How does a nanobody grip a surface where greasy side chains sit among long, flexible, positively charged ones? That is the problem at this largely helical site on the enamine deaminase RidA from Candidatus Roizmanbacteria.

Target: MIKKINPKQLTKPLGSYSQGTAVDIDRMRLLFITGQVALNSKGNIVGKNNITKQSDQVFKNIAIILTEAGGNFSNVVKVTNFITDIKLYPKFSRIRNKYLKNSLPASSLFEVPKLFKEGLLIEVEAIAIIPK

Starting nanobody: QVQLQESGGGLVQAGGSLRLSCAASGNISNALALGWYRQAPGKEREFVAGIILRRITYYADSVKGRFTISRDNAKNTVYLQMNSLKPEDTAVYYCAVMLEGGPTTDDDFDYWGQGTQVTVSS

The two are predicted to dock like this:
């Protein structure tokens, strides 16, 4: 059974997707986290043109989804990162490492021309495995 | 803490070359960013060259094609090769490092060297 995870602290999905999906397999929960961007609960950009503030908001949004699914950052096994300018990577990485230092997940990094809303600099999607 | 010490500055004629070195007291092999900045009298400190992701180099437009940043992990040292020097390159040159464990501020770099003077005469 696939569980849909849409915390009230995040924006409602604007299309045919969920903020997270979870599958319970034996004594483990496999959680897929939709790519998070620096939007607050009202859908406004936090830290426009500021990679440090946007990165922090992205991981706060991920934390909300993890908590709703019964996990935390130690359960994250994979992240995929999309950044609009590779020169912003050191500041992004500093924030990412603050949240992921204890999980050390597999990681991909891509520079992309733009994200779905003007002013967004970073998007992070994640996969977690949560013991039941 | 990392302590950074620049060397290799001095007086050089226009068109000449210098190679700056920046020796680090702590391990910088895992640095998020390495860079060189310069400050001329009466001016703000300006970016010169940097390394991110351990190998991606980038340069200020004013030095592109003339300067080359590099690193030697075995020696824990960052270099700036400066060719075709111009009087406008006269400045104190600083090396800088951003580490993984440093503060999460808007500053580009955590640790700075003391600087080495480069003077390019006409």
């Amino acid at each position: 059974m696939i569980k849909k995870i849409n915390p009230k602290q995040l924006t409602k999905p604007l299309g045919s997707y969920s903020q997270g999906t979870a599958v319970d397999i034996d004594r483990m929960r496999l959680l897929f986290i939709t790519g998070q961007v620096a939007l607050n609960s009202k859908g406004n950009i936090v830290g426009k043109n500021n990679i440090t503030k946007q990165s922090d908001q992205v991981f706060k949004n991920i934390a909300i989804i993890l908590t709703e699914a019964g996990g935390n950052f130690s359960n994250v096994v994979k992240v995929t990162n999309f950044i609009t300018d590779i020169k912003l990577y050191p500041k992004f990485s500093r924030i990412r490492n603050k949240y992921l230092k204890n999980s050390l997940p597999a990681s991909s990094l891509f520079e992309v021309p733009k994200l779905f809303k003007e002013g967004l600099l970073i998007e992070v999607e994640a996969i977690a495995i949560i013991p039941k | 803490q990392v302590q950074l010490q620049e060397s290799g500055g001095g007086l050089v004629q226009a068109g000449g070359s210098l190679r700056l070195s920046c020796a680090a007291s702590g391990n910088i092999s895992n640095a998020l960013a390495l860079g060189w900045y310069r400050q001329a009298p009466g001016k703000e400190r300006e970016f010169v060259a940097g390394i991110i992701l351990r190998r991606i180099t980038y340069y200020a437009d004013s030095v592109k094609g003339r300067f080359t940043i590099s690193r030697d992990n075995a020696k824990n040292t960052v270099y700036l090769q400066m060719n075709s020097l111009k009087p406008e390159d006269t400045a104190v040159y600083y090396c800088a490092v951003m580490l993984e464990g440093g503060p999460t501020t808007d500053d580009d770099f955590d640790y700075w060297g003391q600087g080495t003077q480069v003077t390019v005469s006409s």

Numbering is sequential along each chain and follows no antibody scheme. All structures and outcomes here are computed predictions, plausible but untested by experiment.

Q: Round 1 mutates the binder's CDR1 and CDR3. What does A33V/M98E do?

A: It ranks worse than the start, which is kept. Binder A33 and M98 originally rest against target P90, with M98 also reaching K91 and R94. The mutant cannot be placed reliably. Glutamate might seem to suit these basic neighbours, but their hydrocarbon stems may prefer a nonpolar partner; valine could also crowd the proline.

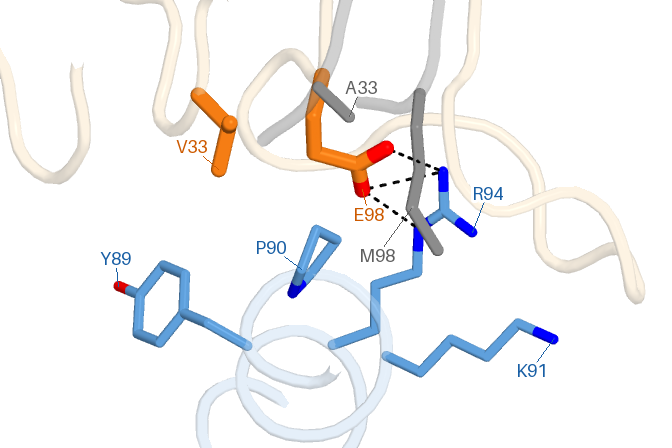
A33V/M98E is shown with old side chains gray, new ones orange and target Y89, P90, K91 and R94 blue. These views use one predicted model apiece and draw its polar contacts as dashes; some don't hold up in repeat predictions, and the text doesn't count them.

Q: What about two tyrosines in CDR3, M98Y/G102Y?

A: The predicted effect is negative, so the start stands. Binder M98 covers target P90, K91 and R94, while G102 only grazes R94. No dependable arrangement emerges for the mutant, possibly because the loop needs glycine's small size or flexibility.

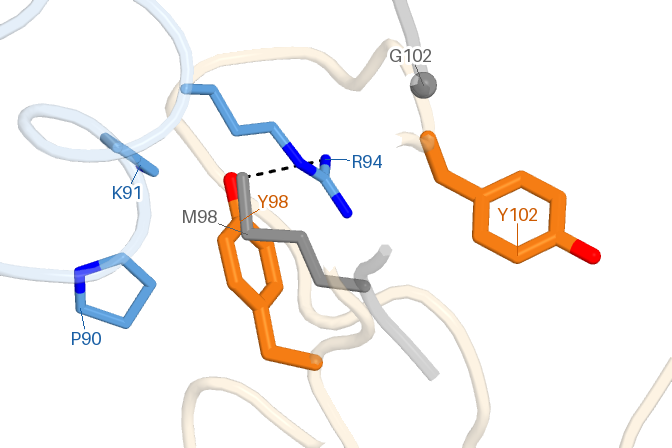
M98Y/G102Y appears beside target P90, K91 and R94.

Q: How does G101E/T104L, also in CDR3, fare?

A: It ranks better and becomes the best design so far. Binder L104 keeps threonine's contacts with target R94 and I95 and extends to K98. E101 brushes R94, where glycine had no stable contact, although binder E100 loses its hydrogen bond to target N97. Extra nonpolar surface, complementary charge or both may account for the gain.

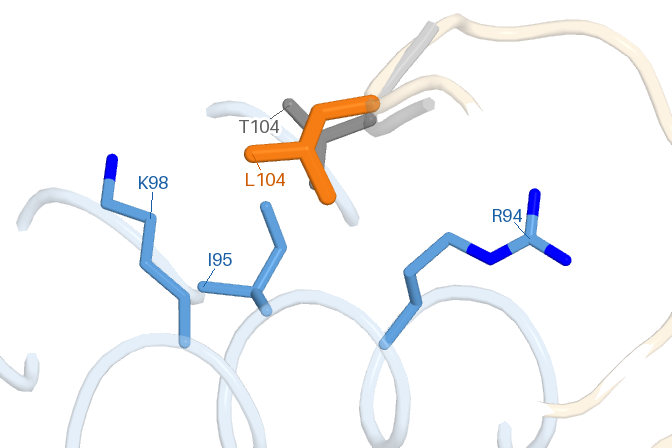
T104L is drawn with target R94, I95 and K98.

Q: What follows from L32Y/I52E, in CDR1 and CDR2?

A: Predicted affinity is far lower, and the pair is dropped. Binder L32 and I52 both lie against target P90, and I52 also meets I86. The mutant's position is uncertain, but burying a charge on this nonpolar patch would probably be costly, and tyrosine may not fit at 32.

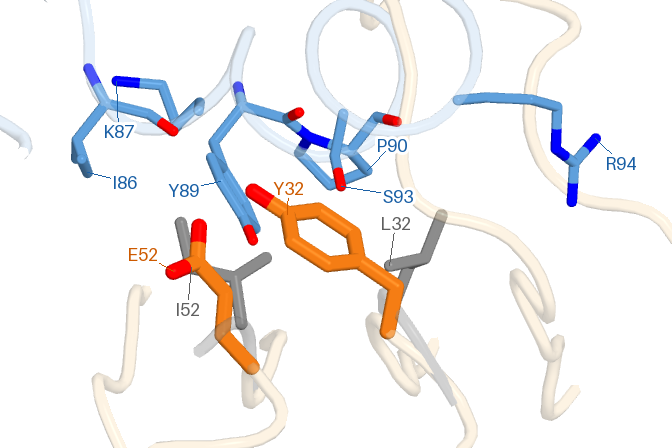
L32Y/I52E is laid onto the earlier pose, with target I86, K87, Y89, P90, S93 and R94.

Q: Round 5 tries I52T/G102W. What happens?

A: It ranks far worse, lacks a reliable binding geometry and is discarded. Threonine offers less hydrocarbon than binder I52 for covering target I86 and P90, while tryptophan adds great bulk where G102 skims target R94. Either could be responsible.

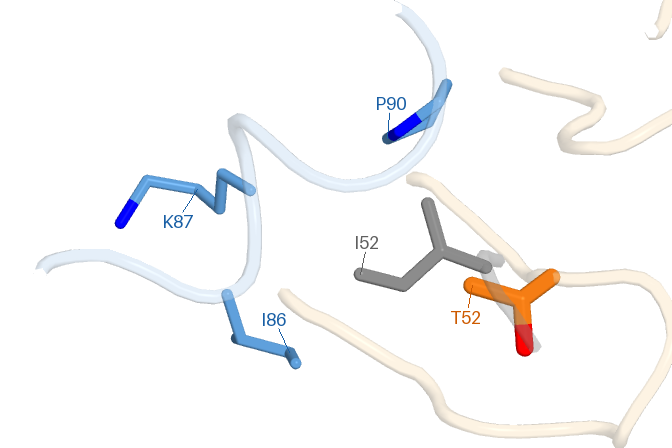
I52T is overlaid on the earlier pose, near target I86, K87 and P90.

Q: What is the effect of L32Y/L53G?

A: It is predicted to be strongly deleterious and is not kept. Binder L32 touches target P90, and L53 in CDR2 lies against I86 and Y89. The mutant has no trustworthy placement. Glycine removes the side chain that covers those last two residues, a plausible cause, though Y32 may contribute.

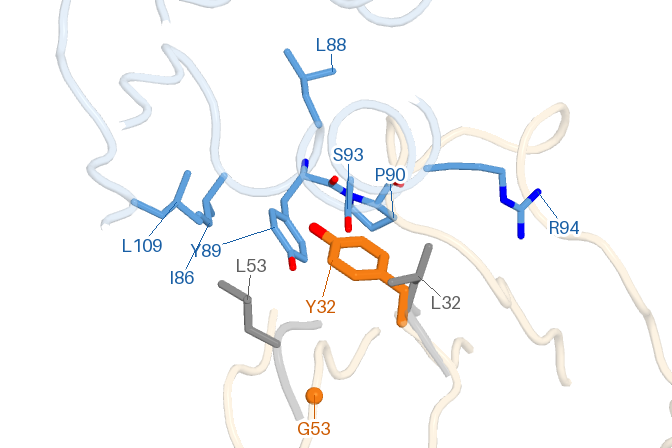
L32Y/L53G is superimposed on the earlier pose, with target I86, L88, Y89, P90, S93, R94 and L109.

Q: How do two aromatic rings, I52Y/M98F, compare?

A: The predicted effect is positive, and both are carried forward. Binder Y52 contacts target K87 and P90, where isoleucine met I86 and P90. F98 retains methionine's partners, P90, K91 and R94. Elsewhere, binder E101 gains a backbone hydrogen bond to R94, and A33 loses contact with P90. Flat rings probably fit well against proline and lysine stems, but neither mutation can be credited alone.

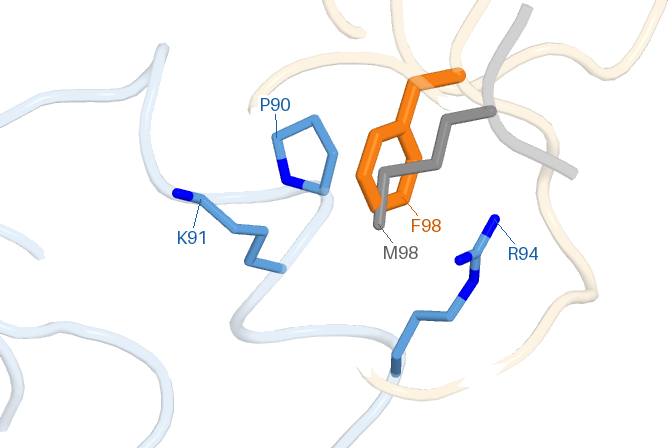
M98F is shown with target P90, K91 and R94.

Q: What does Y58W/G102S do in round 8?

A: It ranks far worse, leaving the best design so far unchanged. Binder Y58 in CDR2 rests on target I86 and K87, and G102 lightly touches R94. With the mutant's placement unresolved, the cause is unclear. Tryptophan may be too large, or even serine may disturb a loop shape that relies on glycine.

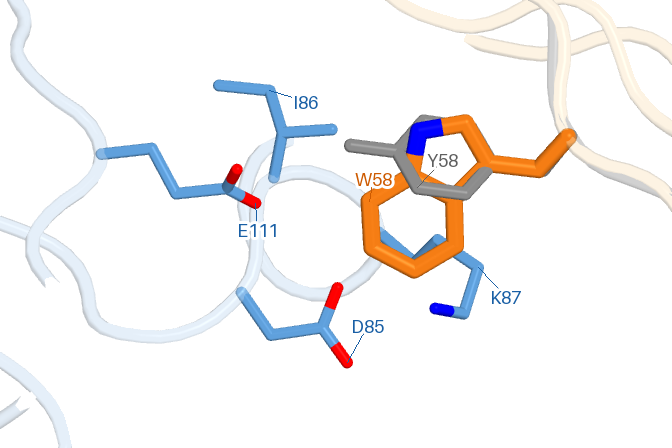
Y58W is laid onto the earlier pose, beside target D85, I86, K87 and E111.

Q: And F98Y/L104V, both in CDR3?

A: This pair is predicted to be about neutral and is not adopted. Binder Y98 meets target P90, K91 and R94 as phenylalanine does, and V104 preserves leucine's contacts with R94 and I95. Tyrosine thus seems tolerable at 98, which casts suspicion on G102Y in round 2, although the background differs.

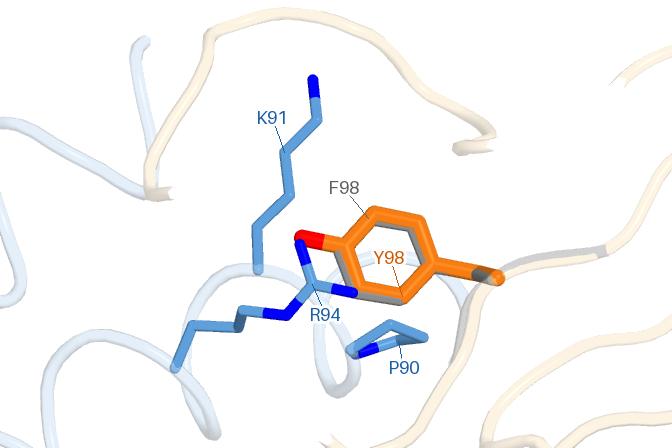
F98Y appears with target P90, K91 and R94.

Q: What comes of L53I/I56F in CDR2?

A: Predicted affinity is higher, making this the best design so far. Binder I53 keeps leucine's contacts with target I86 and Y89, while F56 settles against I86, which I56 only grazed. Fuller coverage of that nonpolar residue is a likely explanation, though the mutations are not tested separately.

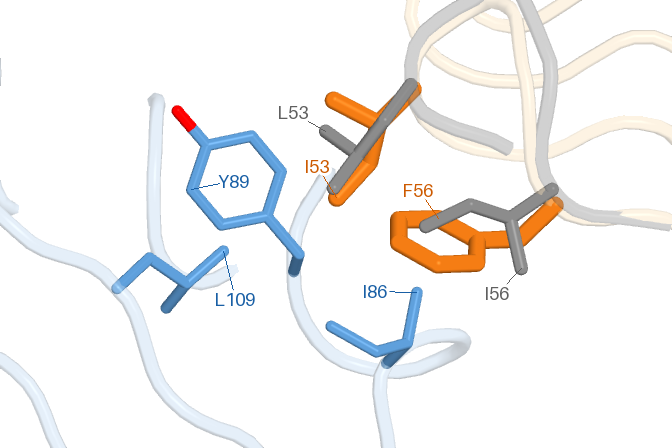
L53I/I56F is drawn beside target I86, Y89 and L109.

Q: Y52I/F98M restores two starting residues. How does it rank?

A: Far worse, so the rings stay. Binder I52 trades target K87 for I86 while keeping P90, and M98 has the same partners as F98. Binder A33 regains P90 and D106 gains a hydrogen bond to target N50, but E101 loses its backbone bond to R94. Together with round 7, this suggests that the aromatic pair's fit outweighs the added contacts.

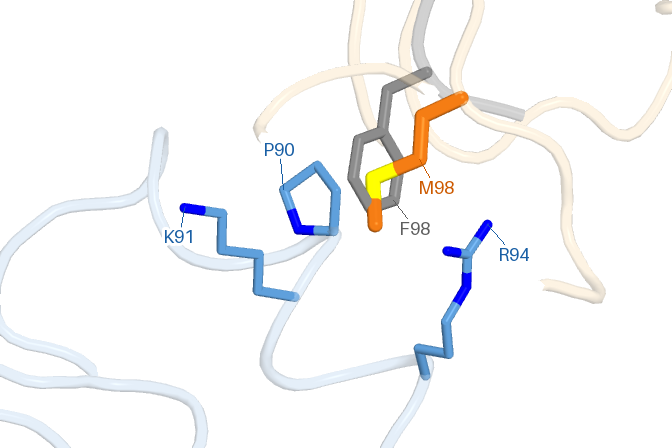
F98M is shown against target P90, K91 and R94.

Q: What happens with Y52N/I53G?

A: The predicted effect is strongly negative, and both are rejected. Binder Y52 and I53 together cover target I86, K87, Y89 and P90. A small amide and a glycine presumably leave too little nonpolar surface for this, and no convincing complex results.

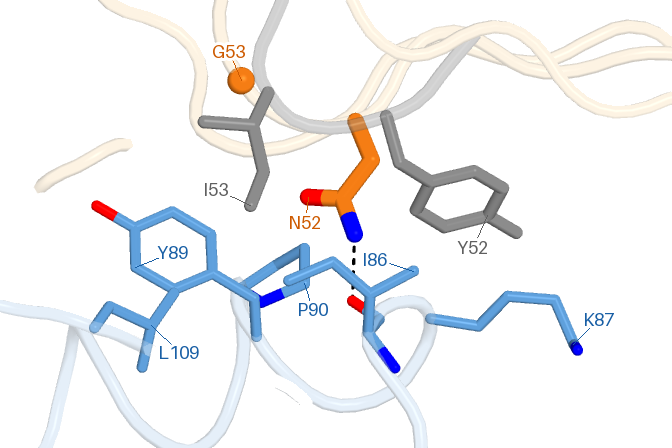
Y52N/I53G appears with target I86, K87, Y89, P90 and L109.

Q: How does F98N/T105E fare in CDR3?

A: It ranks far worse and is set aside. Binder F98 lies across target P90, K91 and R94, and T105 makes a backbone hydrogen bond to target T52. The mutant cannot be positioned with confidence. As in round 1, a polar, nonaromatic residue may suit 98 poorly, but E105 could share the blame.

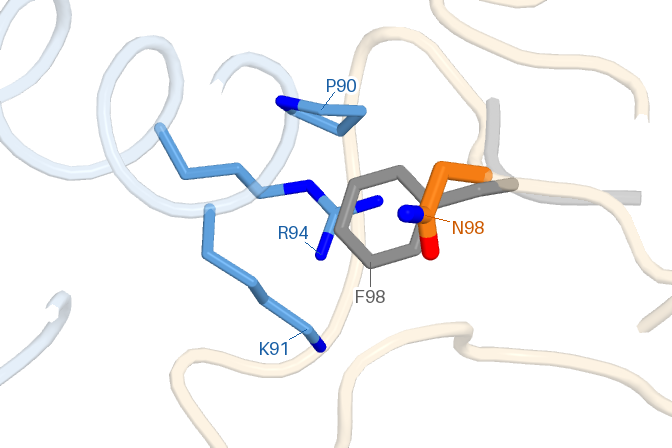
F98N is drawn with target P90, K91 and R94.

Q: What does F56L/Y58E do in CDR2?

A: Predicted affinity is lower, so F56 and Y58 remain. Binder L56 still touches target I86. Position 58 shifts from target K87 to I86, and binder F47 picks up K87. The new glutamate sits near target E111, so charge repulsion is a reasonable explanation, alongside the loss of both rings.

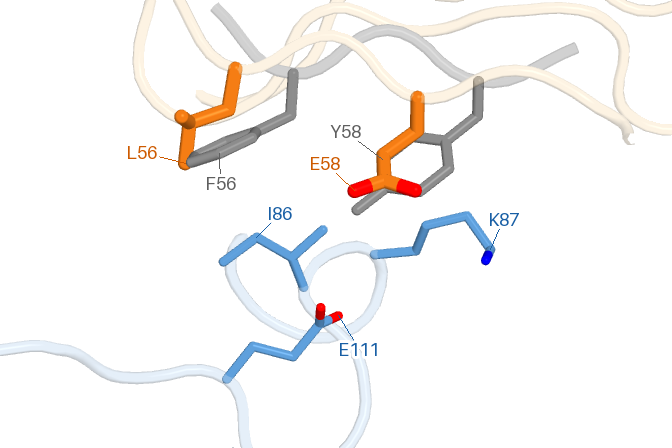
F56L/Y58E is shown near target I86, K87 and E111.

Q: What about L99Q/L104V in CDR3?

A: It is predicted to be beneficial, and both mutations are kept. Binder Q99 preserves leucine's backbone hydrogen bond to target R94, and V104 still meets R94 and I95, so the contacts do not explain the gain. L104V also appears in round 9's neutral pair, but neither round isolates it.

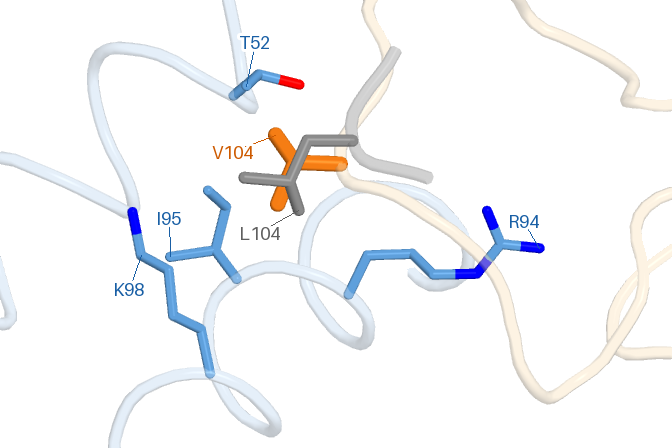
L104V appears beside target T52, R94, I95 and K98.

Q: Which design ranks best overall?

A: The one carrying I52Y/L53I/I56F/M98F/L99Q/G101E/T104V. It ranks far better than the start, and its interface is predicted with confidence.

Final nanobody: QVQLQESGGGLVQAGGSLRLSCAASGNISNALALGWYRQAPGKEREFVAGIYIRRFTYYADSVKGRFTISRDNAKNTVYLQMNSLKPEDTAVYYCAVFQEEGPVTDDDFDYWGQGTQVTVSS

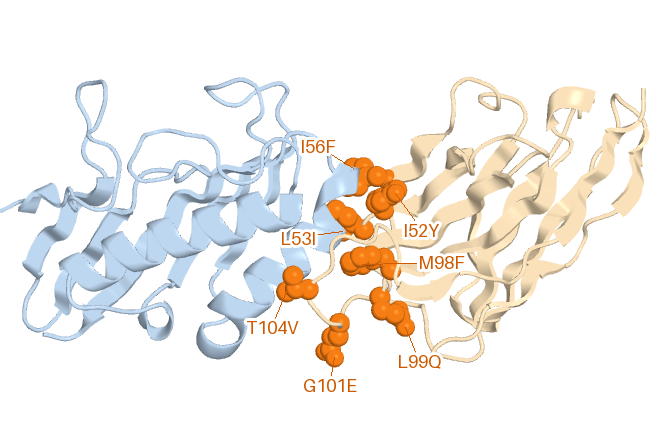
The whole final complex shows the target in pale blue, the binder in pale orange and side chains that differ from the start as orange spheres.

Q: What does this target want from a binder?

A: The predictions favor broad nonpolar coverage of target I86, Y89, P90 and the neighbouring lysine stems. On the binder, that means aromatic rings at 52, 56, 58 and 98, leucine at 32, and an aliphatic side chain such as isoleucine at 53. Valine or leucine at 104 covers target R94 and I95.

Polar contacts complete the modelled interface. Binder D108 and D110 form salt bridges with target K91 and R94, respectively. Backbone hydrogen bonds link binder Q99, E101 and P103 to R94, T105 to T52, and D106 to K91.

The predictions disfavor small polar or acidic residues at binder 52 and 98, glycine at 53, tyrosine at 32, tryptophan or glutamate at 58, and replacement of G102. Because every round pairs two mutations, each single-position preference remains an inference.